# Side-chain changes in a minibinder against a monoheme cytochrome c

A cysteine from the heme-attachment motif lies within the site on the target, a monoheme cytochrome c, between a helical stretch and loops bearing methionine, phenylalanine and proline. The binder is a helical protein of 82 residues. Every structure and binding effect described here is predicted by computation, not measured.

Target sequence: MSIQSLCKISVIAVSLAGLFMSQSANAGEGENVYKKYCQACHQPNGKGMQGVFPPLAGNTNIKDNPDYIAKTIINGKSGALTVNGTNYNGAMPPMGYLKDADIATLANYINTDLAGGSETITAEAVASLR

Starting binder sequence: SLPEELTRIAKGARRYAREQGDPELEINAFGIARWVKLYPKLVARAPRDGEAARHAREVRAVILQHLRDFRRLARRKAAANQ

A model of the two together, with the target as the first chain:
Amino acid sequence: MSIQSLCKISVIAVSLAGLFMSQSANAGEGENVYKKYCQACHQPNGKGMQGVFPPLAGNTNIKDNPDYIAKTIINGKSGALTVNGTNYNGAMPPMGYLKDADIATLANYINTDLAGGSETITAEAVASLR
Amino acid sequence: SLPEELTRIAKGARRYAREQGDPELEINAFGIARWVKLYPKLVARAPRDGEAARHAREVRAVILQHLRDFRRLARRKAAANQ
Repeated sequence: MSIQSLCKISVIAVSLAGLFMSQSANAGEGENVYKKYCQACHQPNGKGMQGVFPPLAGNTNIKDNPDYIAKTIINGKSGALTVNGTNYNGAMPPMGYLKDADIATLANYINTDLAGGSETITAEAVASLR
Repeated sequence: SLPEELTRIAKGARRYAREQGDPELEINAFGIARWVKLYPKLVARAPRDGEAARHAREVRAVILQHLRDFRRLARRKAAANQ
């Protein structure tokens, strides 16, 4: 095995590591905000508790609706709600005290990492929803 | 009993969070209180309902983990205020 072959293998490995680091950094920001403000009710996995806390994981009401997620964070949500065929009747407190950047990061994490969507929202768009 | 103890602890966590005026502490104490409210209902059903018994064990584990996390968070907040 030549020295040039070892260098080529090393370059490929570095490129893959760089890609993973970028993805991990973005996931870390959303996950950190989620831990602070959402996890106590919706759980680390986003599954909540049937009949008590609606799931965010696989939630078809919120998937690819980051505007709706952001509005819900800002204003809270209360009353009757059906998620994936299960009924809920409770209250989620408003969290409009969060910064627009944190709300955007959180809505994107919930949509992409928990609900299975791909749409995103910007902090500027969050500001428009207030 | 354990349900009664957890209820007292959850009320204490909520009182502490309100006294601190810290939104992160408040939302986390609120979550604990909501889980704790569910627990006695599951314990009461558990002798005649195996699904309720399983849920009671799961909810207890969730509450205990959240209480550990809340105490850690409260300590971090207190240290930051020094």

The binder faces the site mainly with helix 2, supported by His66 of helix 3. Each round changes binder residues in the best design so far, called the reference.

## Round 1: Glu58→Leu

With Glu58→Leu, predicted binding drops sharply. The helix 3 glutamate has no steady contact with the target, yet the leucine variant cannot be placed with confidence. The contacts do not explain this loss.

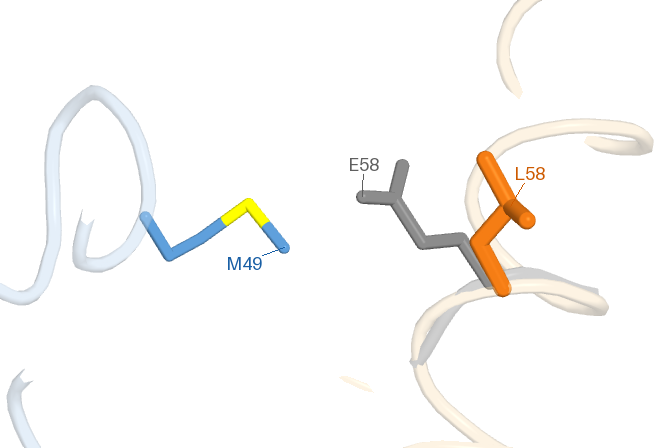
Glu58→Leu overlaid on the earlier pose near target Met49, with the old side chain in gray, the new in orange and the target in blue. Dashes in these pictures mark polar contacts in a single prediction; only those that persist from model to model count as bonds in the text.

## Round 2: Pro23→Trp

Given Pro23→Trp, the variant is expected to fall far short of the reference. The helix 2 proline rests against target Tyr97, while tryptophan leaves the pose uncertain. A bulky indole may not fit where the compact ring sits.

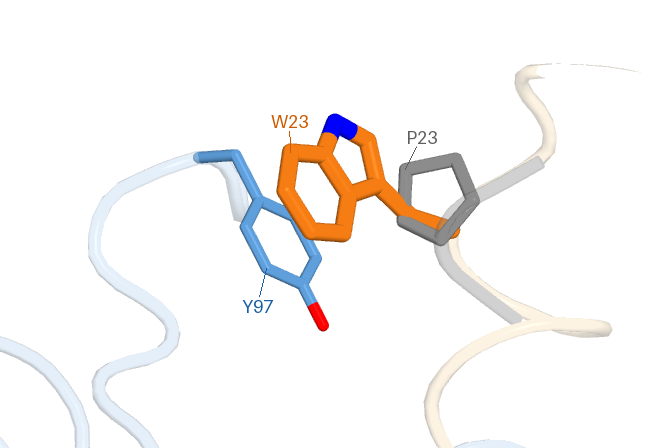
Pro23→Trp beside target Tyr97.

## Round 3: Glu24→Leu + Leu38→Ile

The predicted effect of Glu24→Leu + Leu38→Ile on affinity is detrimental. At opposite ends of helix 2, Glu24 lies against target Lys36 and Tyr37, and Leu38 against target Met49 and Val52. The variant has no reliable pose. Either losing an acid near the lysine or adding a β-branched side chain could be responsible.

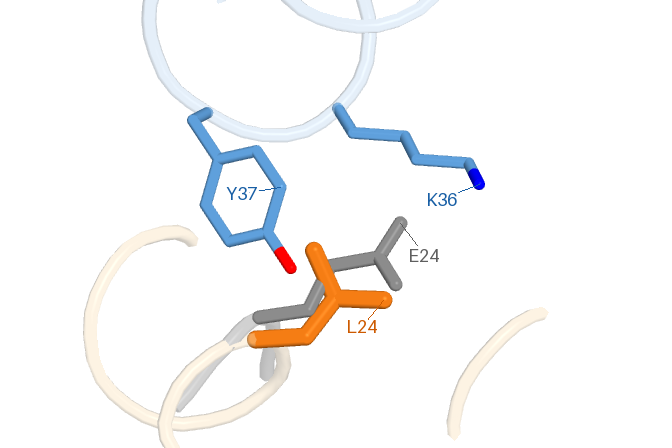
Glu24→Leu with target Lys36 and Tyr37.

## Round 4: Glu24→Asn + Arg34→Tyr

Modelled binding falls steeply with Glu24→Asn + Arg34→Tyr. Arg34, midway along helix 2, packs against target Phe53 and hydrogen-bonds to the backbone of target Ala91. Tyrosine lacks its flexible reach, and asparagine removes the charge near target Lys36. No dependable complex forms in the model, and the two effects cannot be separated.

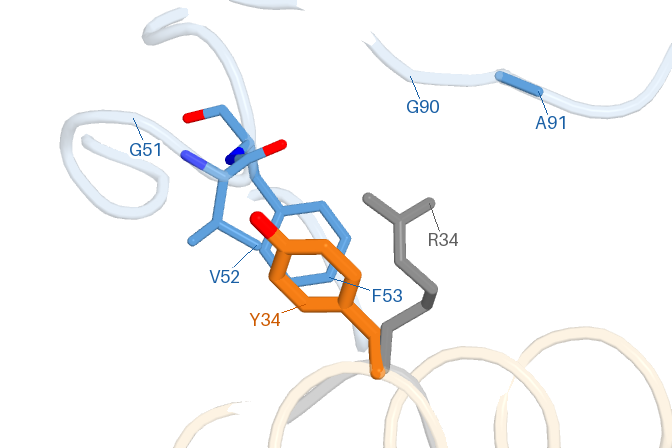
Arg34→Tyr overlaid on the earlier pose, with target Val52, Phe53 and Ala91.

## Round 5: Phe30→Tyr + Val62→Ala

Given Phe30→Tyr + Val62→Ala, the variant should roughly equal the reference in predicted binding. Tyrosine keeps the helix 2 ring against target Pro93 and adds a hydrogen bond to the target Ala91 backbone. In helix 3, alanine gives up the valine's faint contact with target Gln43. The changes may offset each other or both matter little, and neither is kept.

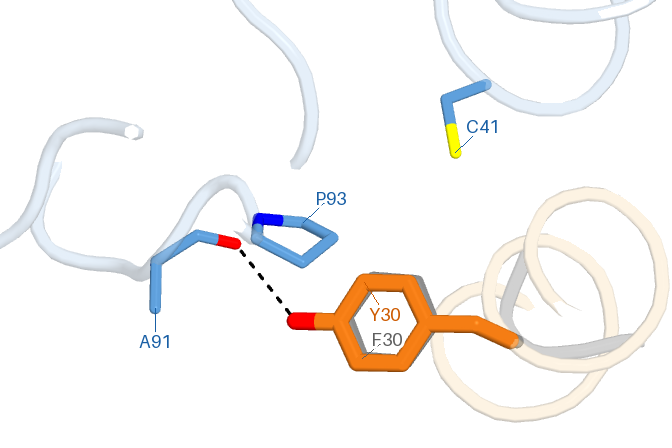
Phe30→Tyr with target Cys41, Ala91 and Pro93.

## Round 6: Gly31→Glu + Arg34→Ile

The computed effect of Gly31→Glu + Arg34→Ile on affinity is strongly detrimental. Gly31 of helix 2 only grazes target Ala40, Cys41 and Phe53, and a long, charged glutamate may crowd that space. Isoleucine cannot reproduce the arginine's hydrogen bond to target Ala91. Either could account for the poorly defined pose.

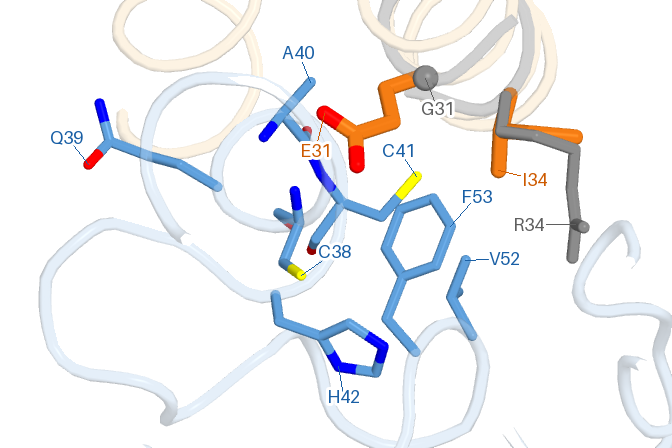
Gly31→Glu + Arg34→Ile overlaid on the earlier pose, with target Ala40, Cys41 and Phe53.

## Round 7: His66→Ser

With His66→Ser, predicted binding stays about level. The histidine packs against target Ala40 and hydrogen-bonds to its backbone and to target Gln43. Serine holds none of these contacts, but binder Val62 now rests on Gln43, perhaps compensating. The reference retains His66.

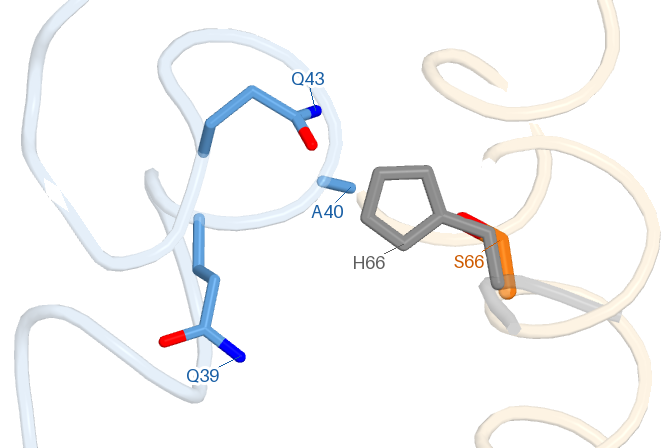
His66→Ser with target Gln39, Ala40 and Gln43.

## Round 8: Gly12→Ile + Leu38→Lys

Given Gly12→Ile + Leu38→Lys, the variant is expected to surpass the reference in binding. Position 12, in helix 1, has no lasting target contact before or after. Lys38 meets target Met49 and Val52 as leucine did, presumably through its hydrocarbon stem. Isoleucine might steady the fold, but the contacts single out neither change. Both are carried forward.

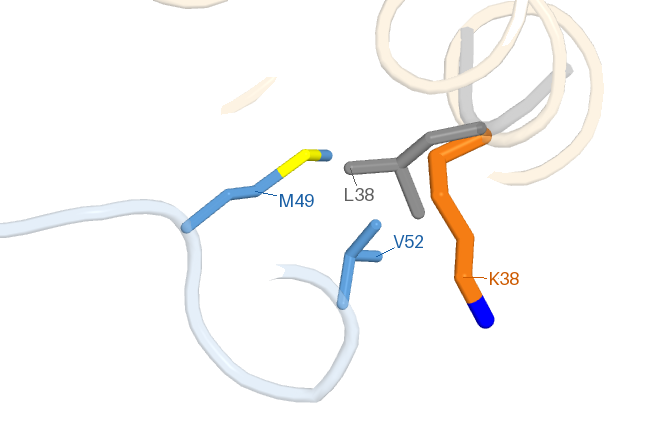
Leu38→Lys with target Met49 and Val52.

## Round 9: Glu24→Pro

For Glu24→Pro, the predicted effect on affinity is severely detrimental. The glutamate's contacts with target Lys36 and Tyr37 give way to an unresolved pose. Like leucine and asparagine earlier, proline removes a possible charge attraction to the lysine, and it may also distort the start of helix 2.

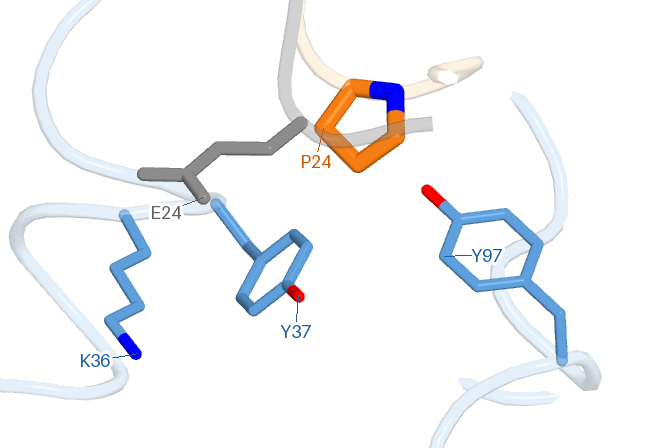
Glu24→Pro overlaid on the earlier pose, with target Lys36, Tyr37 and Tyr97.

## Round 10: His66→Val

Computed binding drops sharply with His66→Val. In the current reference, the histidine packs against target Ala40 and bonds to its backbone, whereas the variant docks unreliably. Serine was tolerated in the starting design, so lost contacts alone are an unlikely cause. The nonpolar, β-branched valine may suit this helical position poorly.

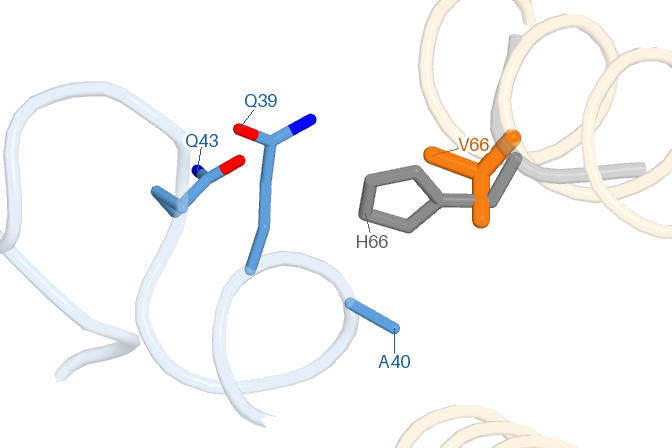
His66→Val overlaid on the earlier pose, with target Gln39, Ala40 and Gln43.

## Round 11: Phe30→Ile + Arg34→His

Given Phe30→Ile + Arg34→His, the variant is predicted to bind far less well than the reference. Phe30 covers target Pro93 and Arg34 lies along target Phe53, but their replacements yield no trustworthy pose. Losing the flat ring, the arginine's length, or both may undermine the middle of the interface.

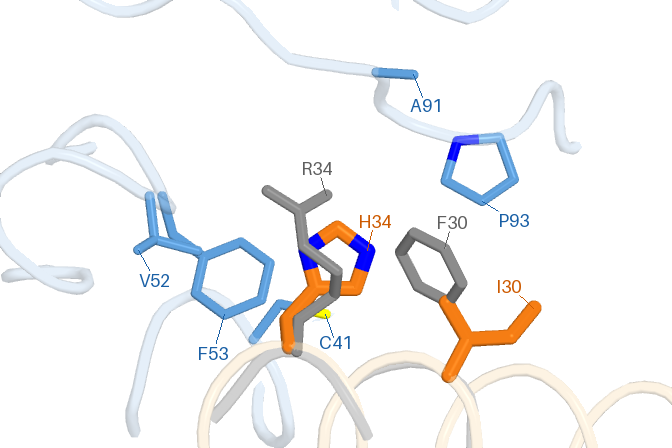
Phe30→Ile + Arg34→His overlaid on the earlier pose, with target Phe53, Ala91 and Pro93.

## Round 12: Ile27→Ser

The expected effect of Ile27→Ser on affinity is strongly detrimental. From helix 2, the isoleucine reaches target Tyr37, Pro93 and Met95 at once. With serine the placement becomes uncertain, probably because a small polar group leaves this hydrophobic patch unfilled.

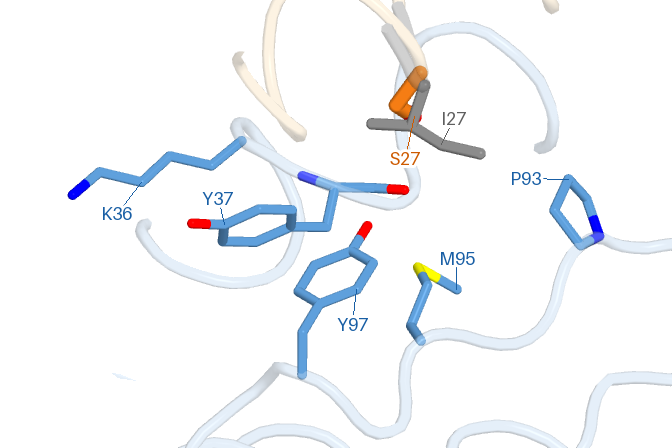
Ile27→Ser overlaid on the earlier pose, with target Tyr37, Pro93 and Met95.

## Round 13: Trp35→Phe

With Trp35→Phe, predicted binding rises. The helix 2 tryptophan hydrogen-bonds to the target Ala40 backbone and packs against target Gln43, Met49 and Phe53. Phenylalanine loses the bond, keeps the packing and adds target Val52. Binder Glu58 also takes over from Lys38 in contacting Met49. A better fit of the smaller ring appears to outweigh the hydrogen bond, and this variant becomes the reference.

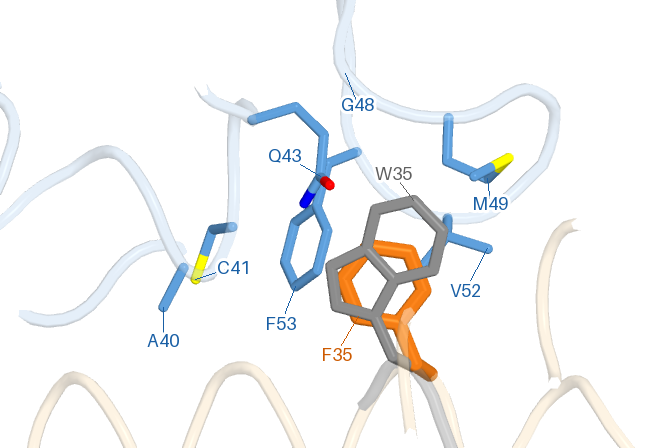
Trp35→Phe among target Ala40, Gln43, Met49, Val52 and Phe53.

## Round 14: Phe30→Leu + Lys38→Arg

Given Phe30→Leu + Lys38→Arg, expected binding falls far below that of the reference. Phe30 now touches target Cys41 and Pro93, and Lys38 touches target Val52. The variant's position on the target is unclear. As in round 11, the loss accompanies removal of the ring at position 30, although the bulkier arginine could also be responsible.

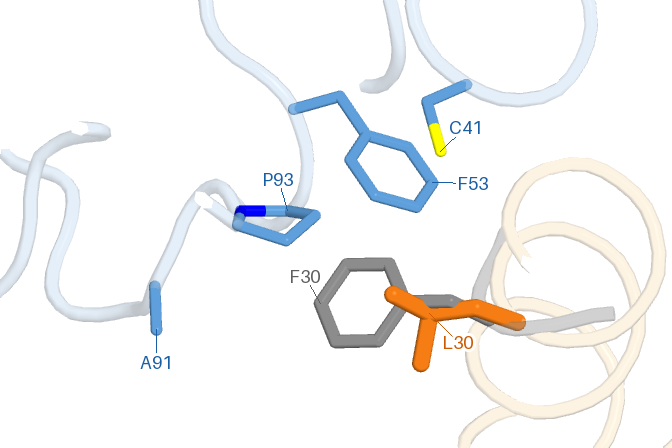
Phe30→Leu with target Cys41, Phe53, Ala91 and Pro93.

## Round 15: Gly31→Ala + Tyr39→Phe

The modelled effect of Gly31→Ala + Tyr39→Phe on affinity is beneficial. Ala31 packs against target Ala40 and Cys41, which glycine only brushed, and binder Phe30 gains target Phe53. Position 39, also in helix 2, has no steady target contact either way. Binder Asn28 loses its hydrogen bond to the target Lys36 backbone and its packing against Ala40, while Phe35 leaves target Gln43.

The added methyl plausibly fills a small gap and favors the helix, though its contribution is not isolated. Both changes enter the reference.

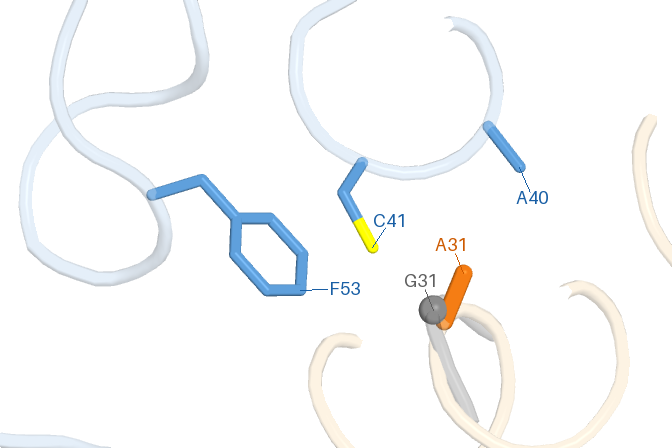
Gly31→Ala with target Ala40, Cys41 and Phe53.

## Round 16: Asn28→His

Predicted binding drops with Asn28→His. The helix 2 asparagine now makes only glancing contact with target Lys36 and Ala40, whereas histidine packs against Ala40. The closer contact does not explain the decline, and Asn28 stays.

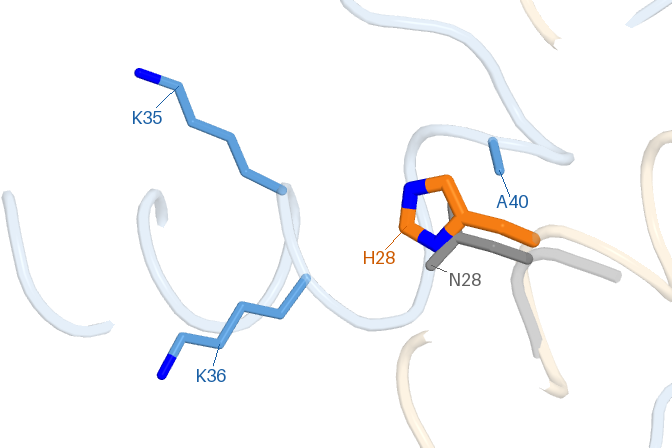
Asn28→His with target Lys35, Lys36 and Ala40.

## The final design

The best design is that of round 15, carrying Gly12→Ile + Gly31→Ala + Trp35→Phe + Leu38→Lys + Tyr39→Phe. It is predicted to bind far better than the starting design, with a confidently modelled interface.

Final binder sequence: SLPEELTRIAKIARRYAREQGDPELEINAFAIARFVKKFPKLVARAPRDGEAARHAREVRAVILQHLRDFRRLARRKAAANQ

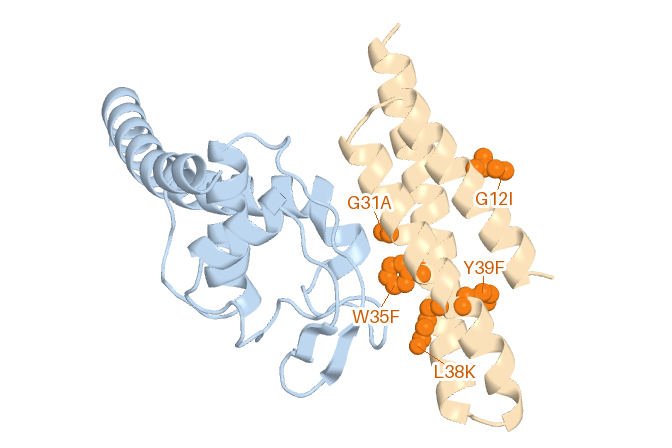
The final complex, with the target in pale blue, the binder in pale orange and side chains that differ from the start as orange spheres.

## What the target wants from a binder

The predictions favor a closely fitted, largely nonpolar face on binder helix 2. Ile27 covers target Tyr37, Pro93 and Met95, and an aromatic ring at position 30 meets target Cys41, Phe53 and Pro93. Alanine suits position 31, opposite target Ala40 and Cys41. At position 35, phenylalanine is preferred to tryptophan against target Met49, Val52 and Phe53.

Around this core, the favored binder has Pro23 on target Tyr97, Glu24 beside target Lys36, Lys38 on target Val52, and Arg34 spanning target Phe53 and the Ala91 backbone. From helix 3, His55 and Glu58 contact target Met49, His55 also bonds to the target Gln50 backbone, and His66 holds target Ala40, though serine was tolerated there.

Single changes argue against Trp23, Pro24, Ser27, His28, Leu58 and Val66 in the binder. Replacing Arg34, removing the ring at position 30 and placing glutamate at position 31 also look unfavorable, but that evidence comes only from paired changes.